The target is a DUF1805 domain-containing protein with the sequence: MAQVEVEINGKKEQGFEIPLPTAPLVGVYSSNGFVMCGYLNLSAAEKLGVSAAMVKGVKTVDDLLKASIQGMTKKAEEKGVKIGMTGKEALSLLS

The starting design is a 65-residue helical minibinder with the sequence: NRKEVYELYRKIIEFFAEVLKKGGSKSHIRIAKAMPMNAIIEEAEEAGDEEAVEEFEEELEELLQ

Folding the sequences together gives this model.
Amino acid sequence: MAQVEVEINGKKEQGFEIPLPTAPLVGVYSSNGFVMCGYLNLSAAEKLGVSAAMVKGVKTVDDLLKASIQGMTKKAEEKGVKIGMTGKEALSLLS
Amino acid sequence: NRKEVYELYRKIIEFFAEVLKKGGSKSHIRIAKAMPMNAIIEEAEEAGDEEAVEEFEEELEELLQ
């Protein structure tokens, strides 16, 4: 498992790249939410009341920061996360 | 195999729980178990272990209650 430090809005946040046999589990945690790869179950995240957003087709944290948001929970949407923004833009709103 | 999938899941839960705890989340254990579940279910599916898939899906339902 690899932890990757990411700077968002002048704050250091924790990213992760967890190798799995099928595909890597990739994400970045921020103070007020997180962005994850396509393994994110948005229905479950919604029920748990988390601020979360999902990107697809990413293998690294760098990929995730550049990828386009394809879904988010209501709490993330309330913070301004929108479909089509980059993962980095979304994380800035969740910081 | 099933043993490897469960060991992987446990390690991922431990990692997520520590990350979420440092971030101040008070529901960190439930979230730590729920968020990697789709990945673990896929690994069980790829291993052909339908019983493990059902067990993980039931656990996810319980976590969301």

The site spans three regions of the target. Binder helix 1 lies across strand residues including Phe16, Ile18 and Tyr29, helix 2 meets loop residues including Thr22 and Tyr39, and helix 3 reaches a target helix bearing Ala44, Lys47 and Leu48. Every structure and binding effect described here is predicted by computation rather than measured. Mutations always refer to the binder, and each variant is compared with its parent, the best design so far.

The first variant carries His28Gln in helix 2, where the histidine makes no lasting target contact. It is predicted to be severely damaging, and the binder can no longer be placed reliably. The contacts do not explain why.

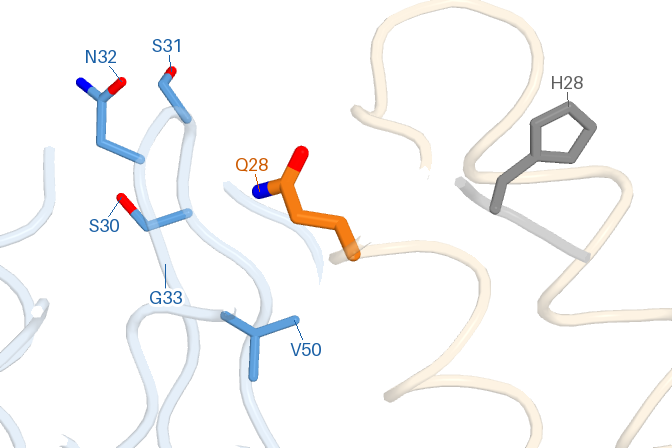
His28Gln is overlaid on the parent's pose near target Ser31, Asn32 and Val50, with the old side chain gray, the new one orange and target residues blue. Throughout, dashed lines are the polar contacts of just the one model drawn; the text follows the consensus of the predictions, so the two can differ.

Leu8Phe, Lys11Arg, Leu20Ala and Leu60Arg come together. Binder Leu8 rests on target Leu20 and binder Leu20 on target Tyr29, while Lys11 grazes target Met1 and Leu60 grazes target Asn41 and Ala44. The set is predicted to weaken binding greatly and yields no dependable pose. Altered packing at both ends of helix 1 may contribute.

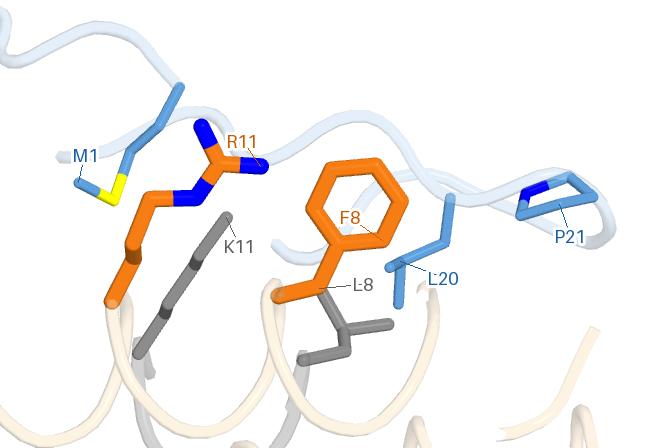
Leu8Phe and Lys11Arg are shown with target Met1, Leu20 and Pro21.

Phe15Leu replaces a helix 1 ring that lies against target Met1, Gln3, Phe16 and Ile18. The mutation is predicted to be highly damaging, leaving the binding mode uncertain. Leucine is also hydrophobic, but probably cannot cover the same breadth of surface.

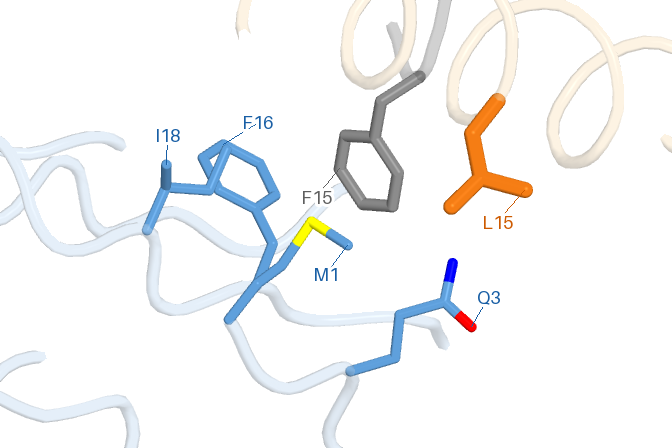
Phe15Leu is shown with target Met1, Gln3, Phe16 and Ile18.

Another variant combines Leu8Val, Arg30Lys, Ala39Gly and Glu43Gln. In that order, the original residues contact target Leu20, brush target Leu48, sit against target Tyr39 and hydrogen-bond to target Thr22. Binding is predicted to weaken sharply, with no convincing complex. A shorter hydrophobic side chain and a helix-loosening glycine are plausible causes, though neither is isolated.

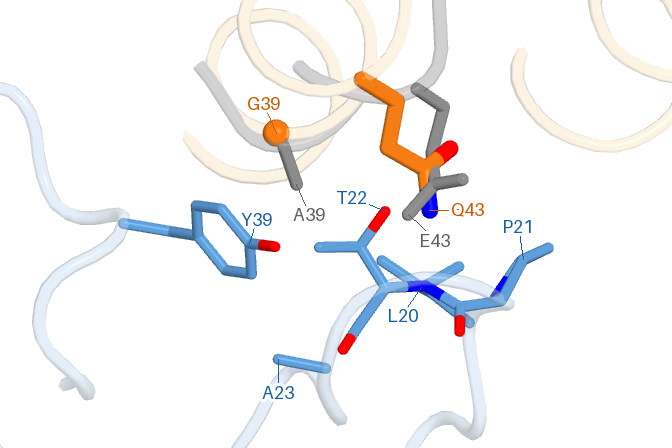
Glu43Gln and Ala39Gly are overlaid on the parent's pose beside target Pro21, Thr22 and Tyr39.

Ile13Ala trims a helix 1 residue that has no regular partner on the target. This is predicted to be very damaging, and the binder's position becomes unclear. The isoleucine may support the binder's own fold.

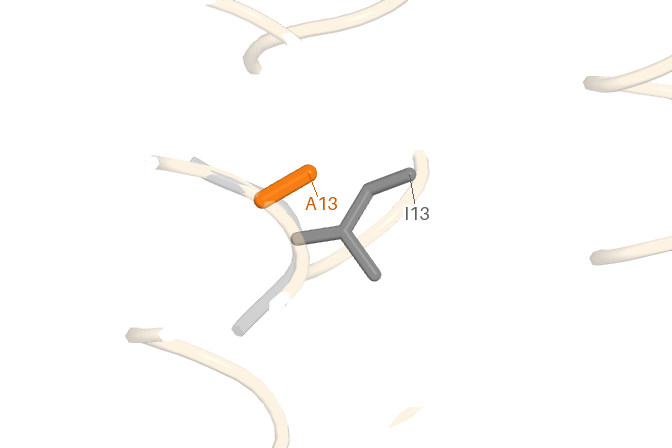
Ile13Ala is shown with no target residue close enough to draw.

Gly23Ser, Glu43Gln, Glu46Gln and Glu62Arg are introduced together. In helix 2, Glu43 contacts target Pro21 and hydrogen-bonds to target Thr22, including its backbone, while Glu46 only skims that threonine. Binder Gly23 and Glu62 make no persistent contact. The combination is predicted to be advantageous and becomes the parent.

Gln43 keeps a hydrogen bond to target Thr22, loses the backbone bond and leans on target Leu20. Binder Gln46 now settles against Thr22, and binder Glu42 gains a hydrogen bond to it. Ser23 grazes target Ser31, Arg62 stays free of the target, and binder Phe15 and Phe16 lose target Ile18 and Leu25, respectively. Neutral amides may suit this uncharged loop better than a cluster of carboxylates, although no single mutation can be credited.

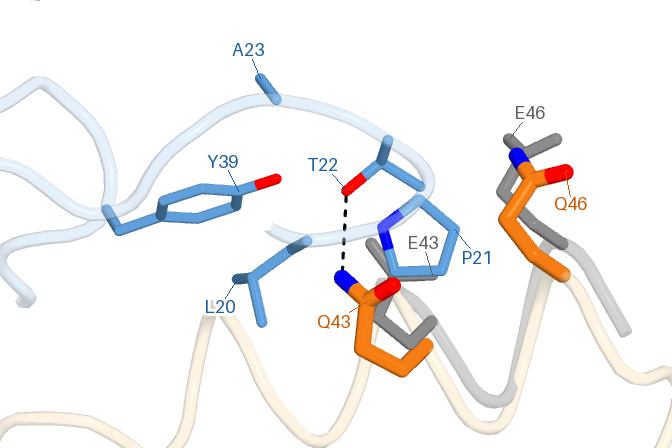
Glu43Gln and Glu46Gln are shown with target Leu20, Pro21, Thr22 and Tyr39.

On this parent, Asn38Trp replaces a helix 2 residue that hydrogen-bonds to the backbone of target Tyr39 and touches target Asn41. It is predicted to weaken binding drastically, and no reliable pose emerges. The bulky indole probably cannot reproduce the small amide's close approach to the backbone.

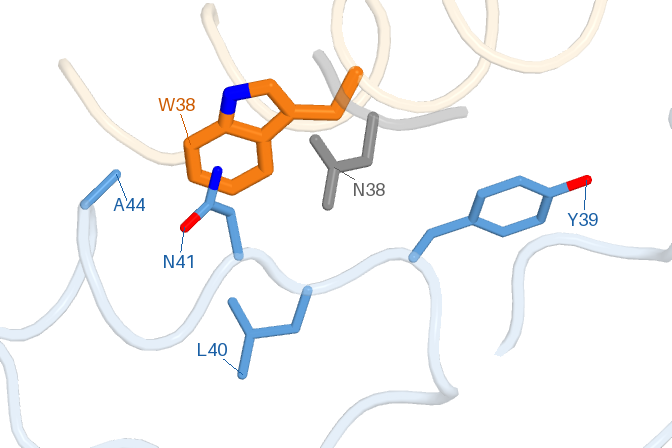
Asn38Trp is shown with target Tyr39, Leu40, Asn41 and Ala44.

Asn38Ser changes the same position, alongside Gln43Thr, Leu63Ile and Leu64Ile. Gln43 bonds to target Thr22, while in helix 3 Leu63 brushes target Leu48 and Leu64 nestles among target Ala44, Lys47 and Leu48. Together they are predicted to be strongly damaging, with the interface unresolved. The shorter polar residues may miss their partners, and β-branched isoleucines may fit the helix less well.

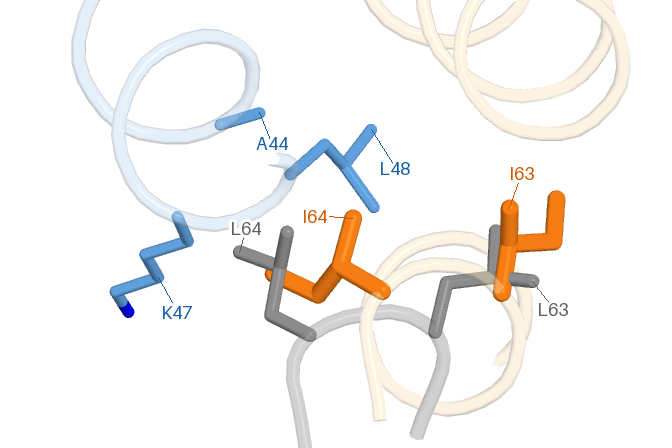
Leu64Ile and Leu63Ile are shown with target Ala44, Lys47 and Leu48.

Ile12Leu accompanies the reversions Ser23Gly, Gln43Glu and Gln46Glu. In the parent, Ile12 of helix 1 contacts target Ile18 and Leu25, the serine grazes target Ser31, and both glutamines meet target Thr22. This variant is predicted to weaken binding. Leu12 retains only target Ile18. Glu43 recovers its original contacts, as does some helix 1 packing, and Asn38 gains a bond to target Asn41, but Glu46 draws back from target Thr22 and binder Glu42 loses its bond there. This fits a preference for amides near the loop, although Ile12Leu may share the cost.

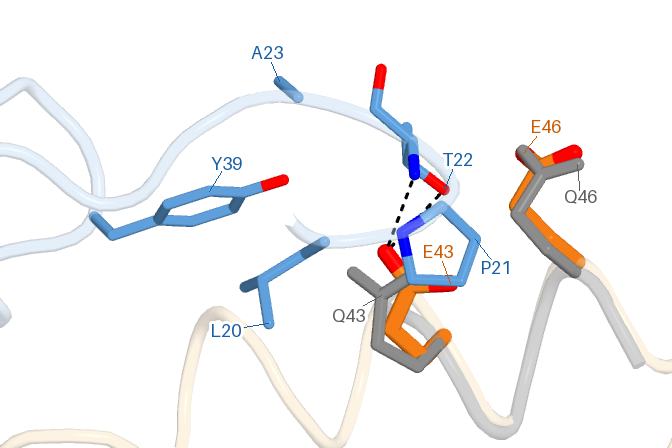
Gln43Glu and Gln46Glu are shown with target Pro21, Thr22 and Tyr39.

Ile12Trp, Phe15Asp, Asn38Lys and Ala39Trp alter two residues facing the target's strands and two touching its Tyr39. The result is predicted to be severely damaging, without a credible binding mode. Crowding by the tryptophans, a charge on hydrophobic surface and loss of the backbone hydrogen bond could all contribute.

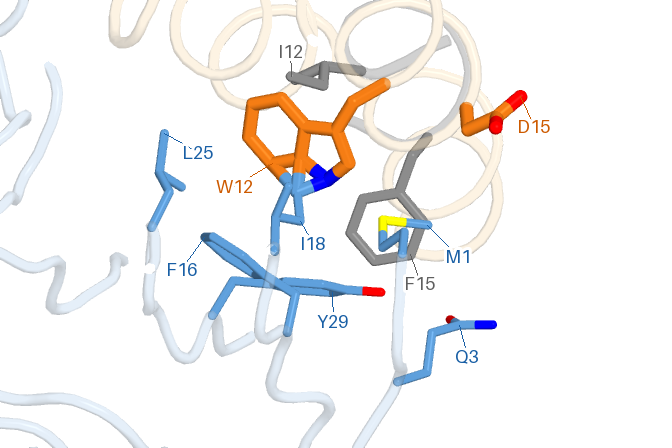
Ile12Trp and Phe15Asp are shown with target Met1, Phe16, Ile18 and Leu25.

Next come Phe16Leu, Arg30Lys, Met35Gly and Gln43Tyr. Binder Phe16 contacts target Phe16 and Tyr29, Arg30 skims target Leu48, Met35 lies against target Phe34, Ala44 and Ala45, and Gln43 bonds to target Thr22. These mutations are predicted to weaken binding greatly, and the binder shifts. Leu16 meets target Phe16 and Ile18, Lys30 meets target Leu48, and binder Tyr9 engages the target's Thr22 loop. However, Gly35 and Tyr43 make only glancing contact, and binder Leu8, Ile12 and Phe15 each lose a partner. Removing both the methionine's packing and the glutamine's hydrogen bond may unseat helix 2.

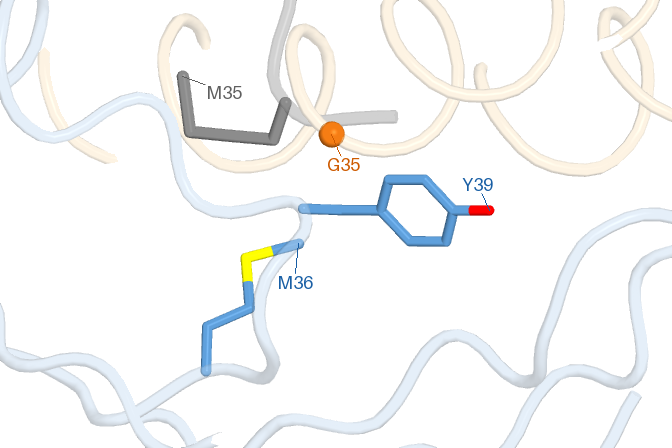
Met35Gly is shown near target Met36 and Tyr39, with the parent overlaid on the variant's pose.

Leu20Ala, now alone, shortens the binder side chain resting on target Tyr29. It is predicted to be highly damaging, with no settled placement. Alanine probably cannot reach the ring, which may also account for the earlier combination containing it.

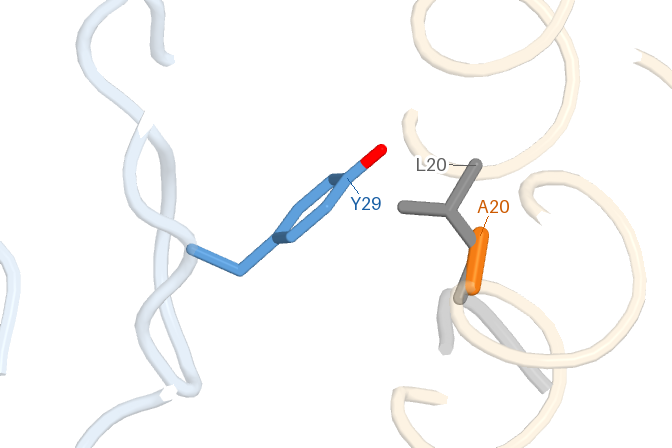
Leu20Ala is overlaid on the parent's pose beside target Tyr29.

Ile12Asn places an amide where isoleucine contacts target Ile18 and Leu25. Binding is predicted to weaken markedly, and the pose is uncertain. Burying the amide would likely strip away its water without supplying hydrogen-bond partners.

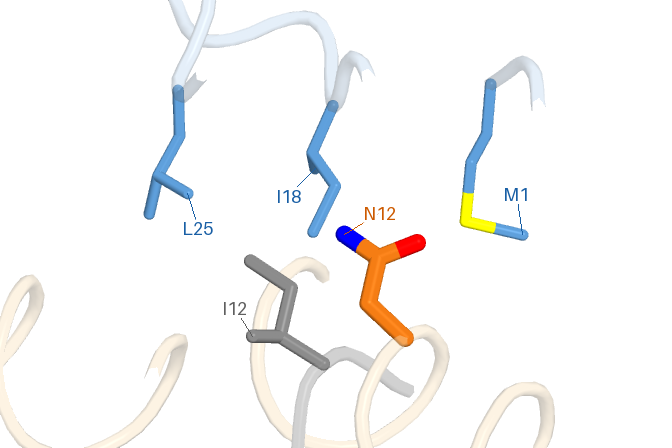
Ile12Asn is shown with target Met1, Ile18 and Leu25.

Ile12Asn and Phe15Leu, both facing the target's strands, are then joined by Ala39Arg and Gln46Met, at residues touching target Tyr39 and Thr22, respectively. The group is predicted to be very damaging and gives no trustworthy complex. The first two are each unfavorable alone, so little can be inferred about the others.

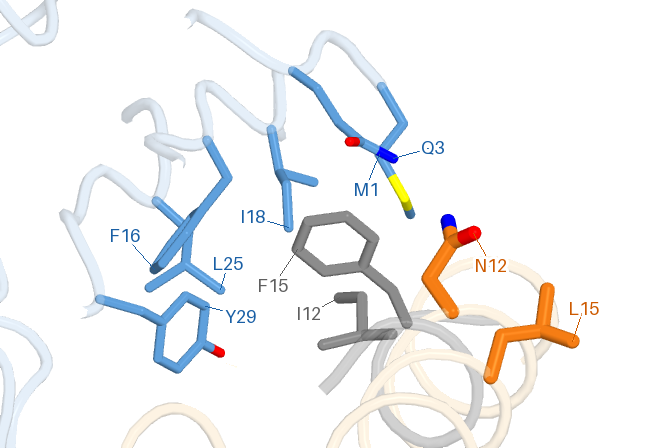
Ile12Asn and Phe15Leu are overlaid on the parent's pose near target Met1, Phe16, Ile18 and Leu25.

His28Gln is repeated on the current parent, where the histidine still lacks a consistent target partner. Again it is predicted to be severely damaging, with no reliable placement. A structural role within the binder is possible, but the interface contacts offer no explanation.

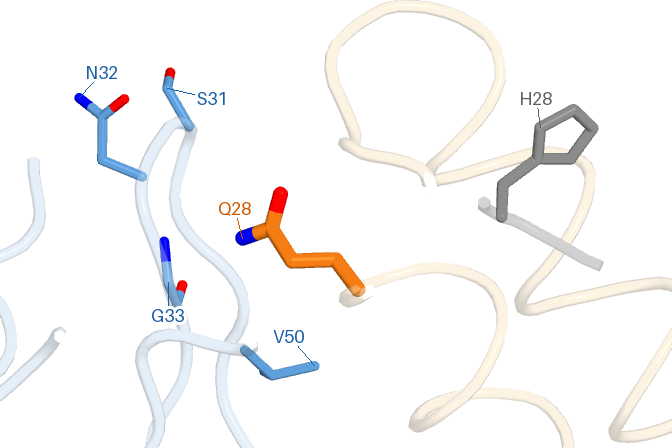
His28Gln is overlaid on the parent's pose near target Ser31, Asn32, Gly33 and Val50.

Ile12Tyr, Phe16Leu, Met37Ala and Gln43Glu change two residues on the target's hydrophobic strands, one with no stable contact and one bonded to target Thr22. They are predicted to weaken binding substantially, leaving the complex poorly defined. Tyrosine may be too large for position 12, and the restored charge may add to the cost.

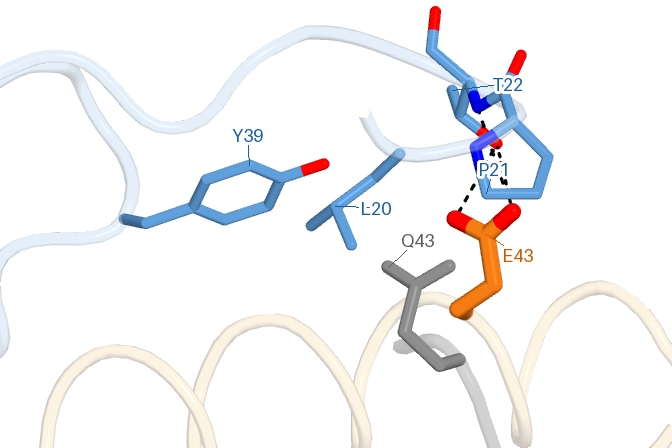
Gln43Glu is shown with target Leu20, Pro21, Thr22 and Tyr39.

Phe16Leu by itself replaces the helix 1 ring that touches target Phe16 and Tyr29. It is predicted to strengthen binding and is carried forward. Leu16 keeps only the contact with target Phe16, and binder Ile12 loses target Leu25, so these contact changes do not explain the gain. A smaller hydrophobic residue may let the helix seat more comfortably. The earlier setbacks involving Phe16Leu therefore probably depend on its companion mutations.

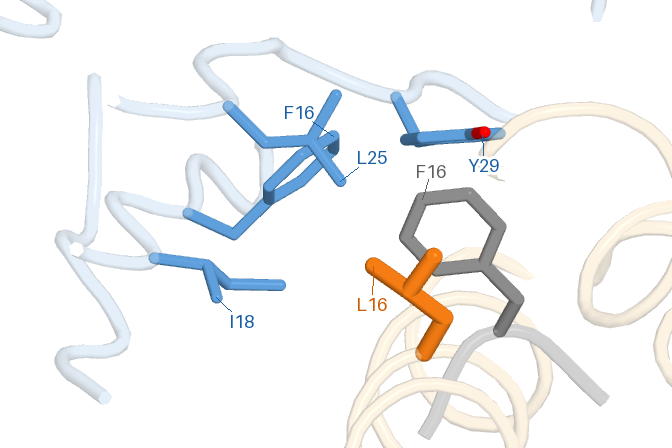
Phe16Leu is shown with target Phe16, Ile18, Leu25 and Tyr29.

On the new parent, Ile12Leu, Lys22Gln, Ile31Val and Ala39Arg replace residues that respectively touch target Ile18, Gln3 (lightly), Val50 and Tyr39. This set is predicted to be strongly damaging, and no dependable pose results. Arginine may crowd the tyrosine, while the isoleucine replacements may loosen packing.

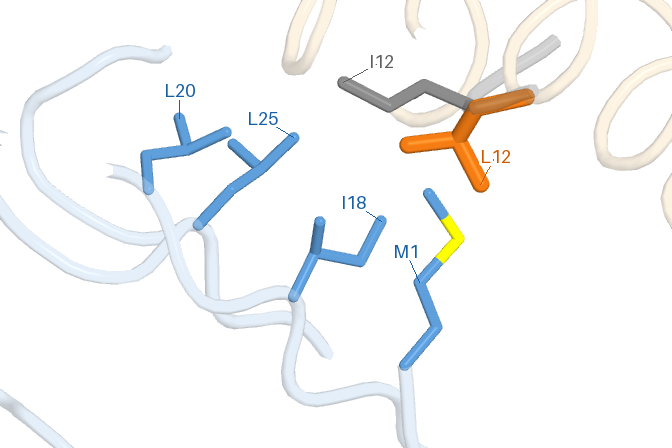
Ile12Leu is overlaid on the parent's pose near target Met1, Ile18, Leu20 and Leu25.

The best design overall carries Phe16Leu, Gly23Ser, Glu43Gln, Glu46Gln and Glu62Arg. Its interface is modelled with confidence, and its mutations together are predicted to be highly advantageous relative to the start.

Its sequence is: NRKEVYELYRKIIEFLAEVLKKSGSKSHIRIAKAMPMNAIIEQAEQAGDEEAVEEFEEELERLLQ

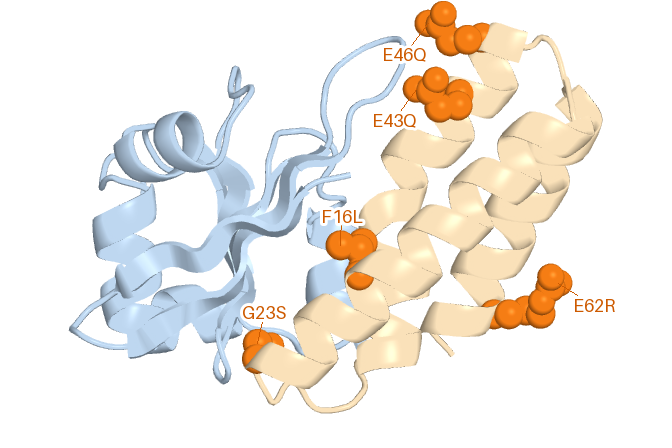
The final complex is shown with the target pale blue, the binder pale orange and side chains that differ from the start as orange spheres.

Against this target, the predictions favor a closely fitted hydrophobic face on helix 1: Ile12 on target Ile18, aromatic Phe15 across the target's N-terminus and Phe16, a smaller leucine at binder position 16, and binder Leu20 reaching target Tyr29. Binder Leu8, Ile31, Met35 and Leu64 extend the nonpolar packing, though they are changed only in combinations. On helix 2, the favored pattern is a compact Asn38 bonding to the target's Tyr39 backbone and Asn41, a small Ala39, and Glu42 with neutral Gln43 and Gln46 around target Thr22. The predictions argue against a polar residue at binder position 12, smaller side chains at 15 or 20 and bulk at 38, and more tentatively against glycine at 35 or large residues at 39. They also favor keeping binder Ile13 and His28, even though neither holds a steady contact with the target.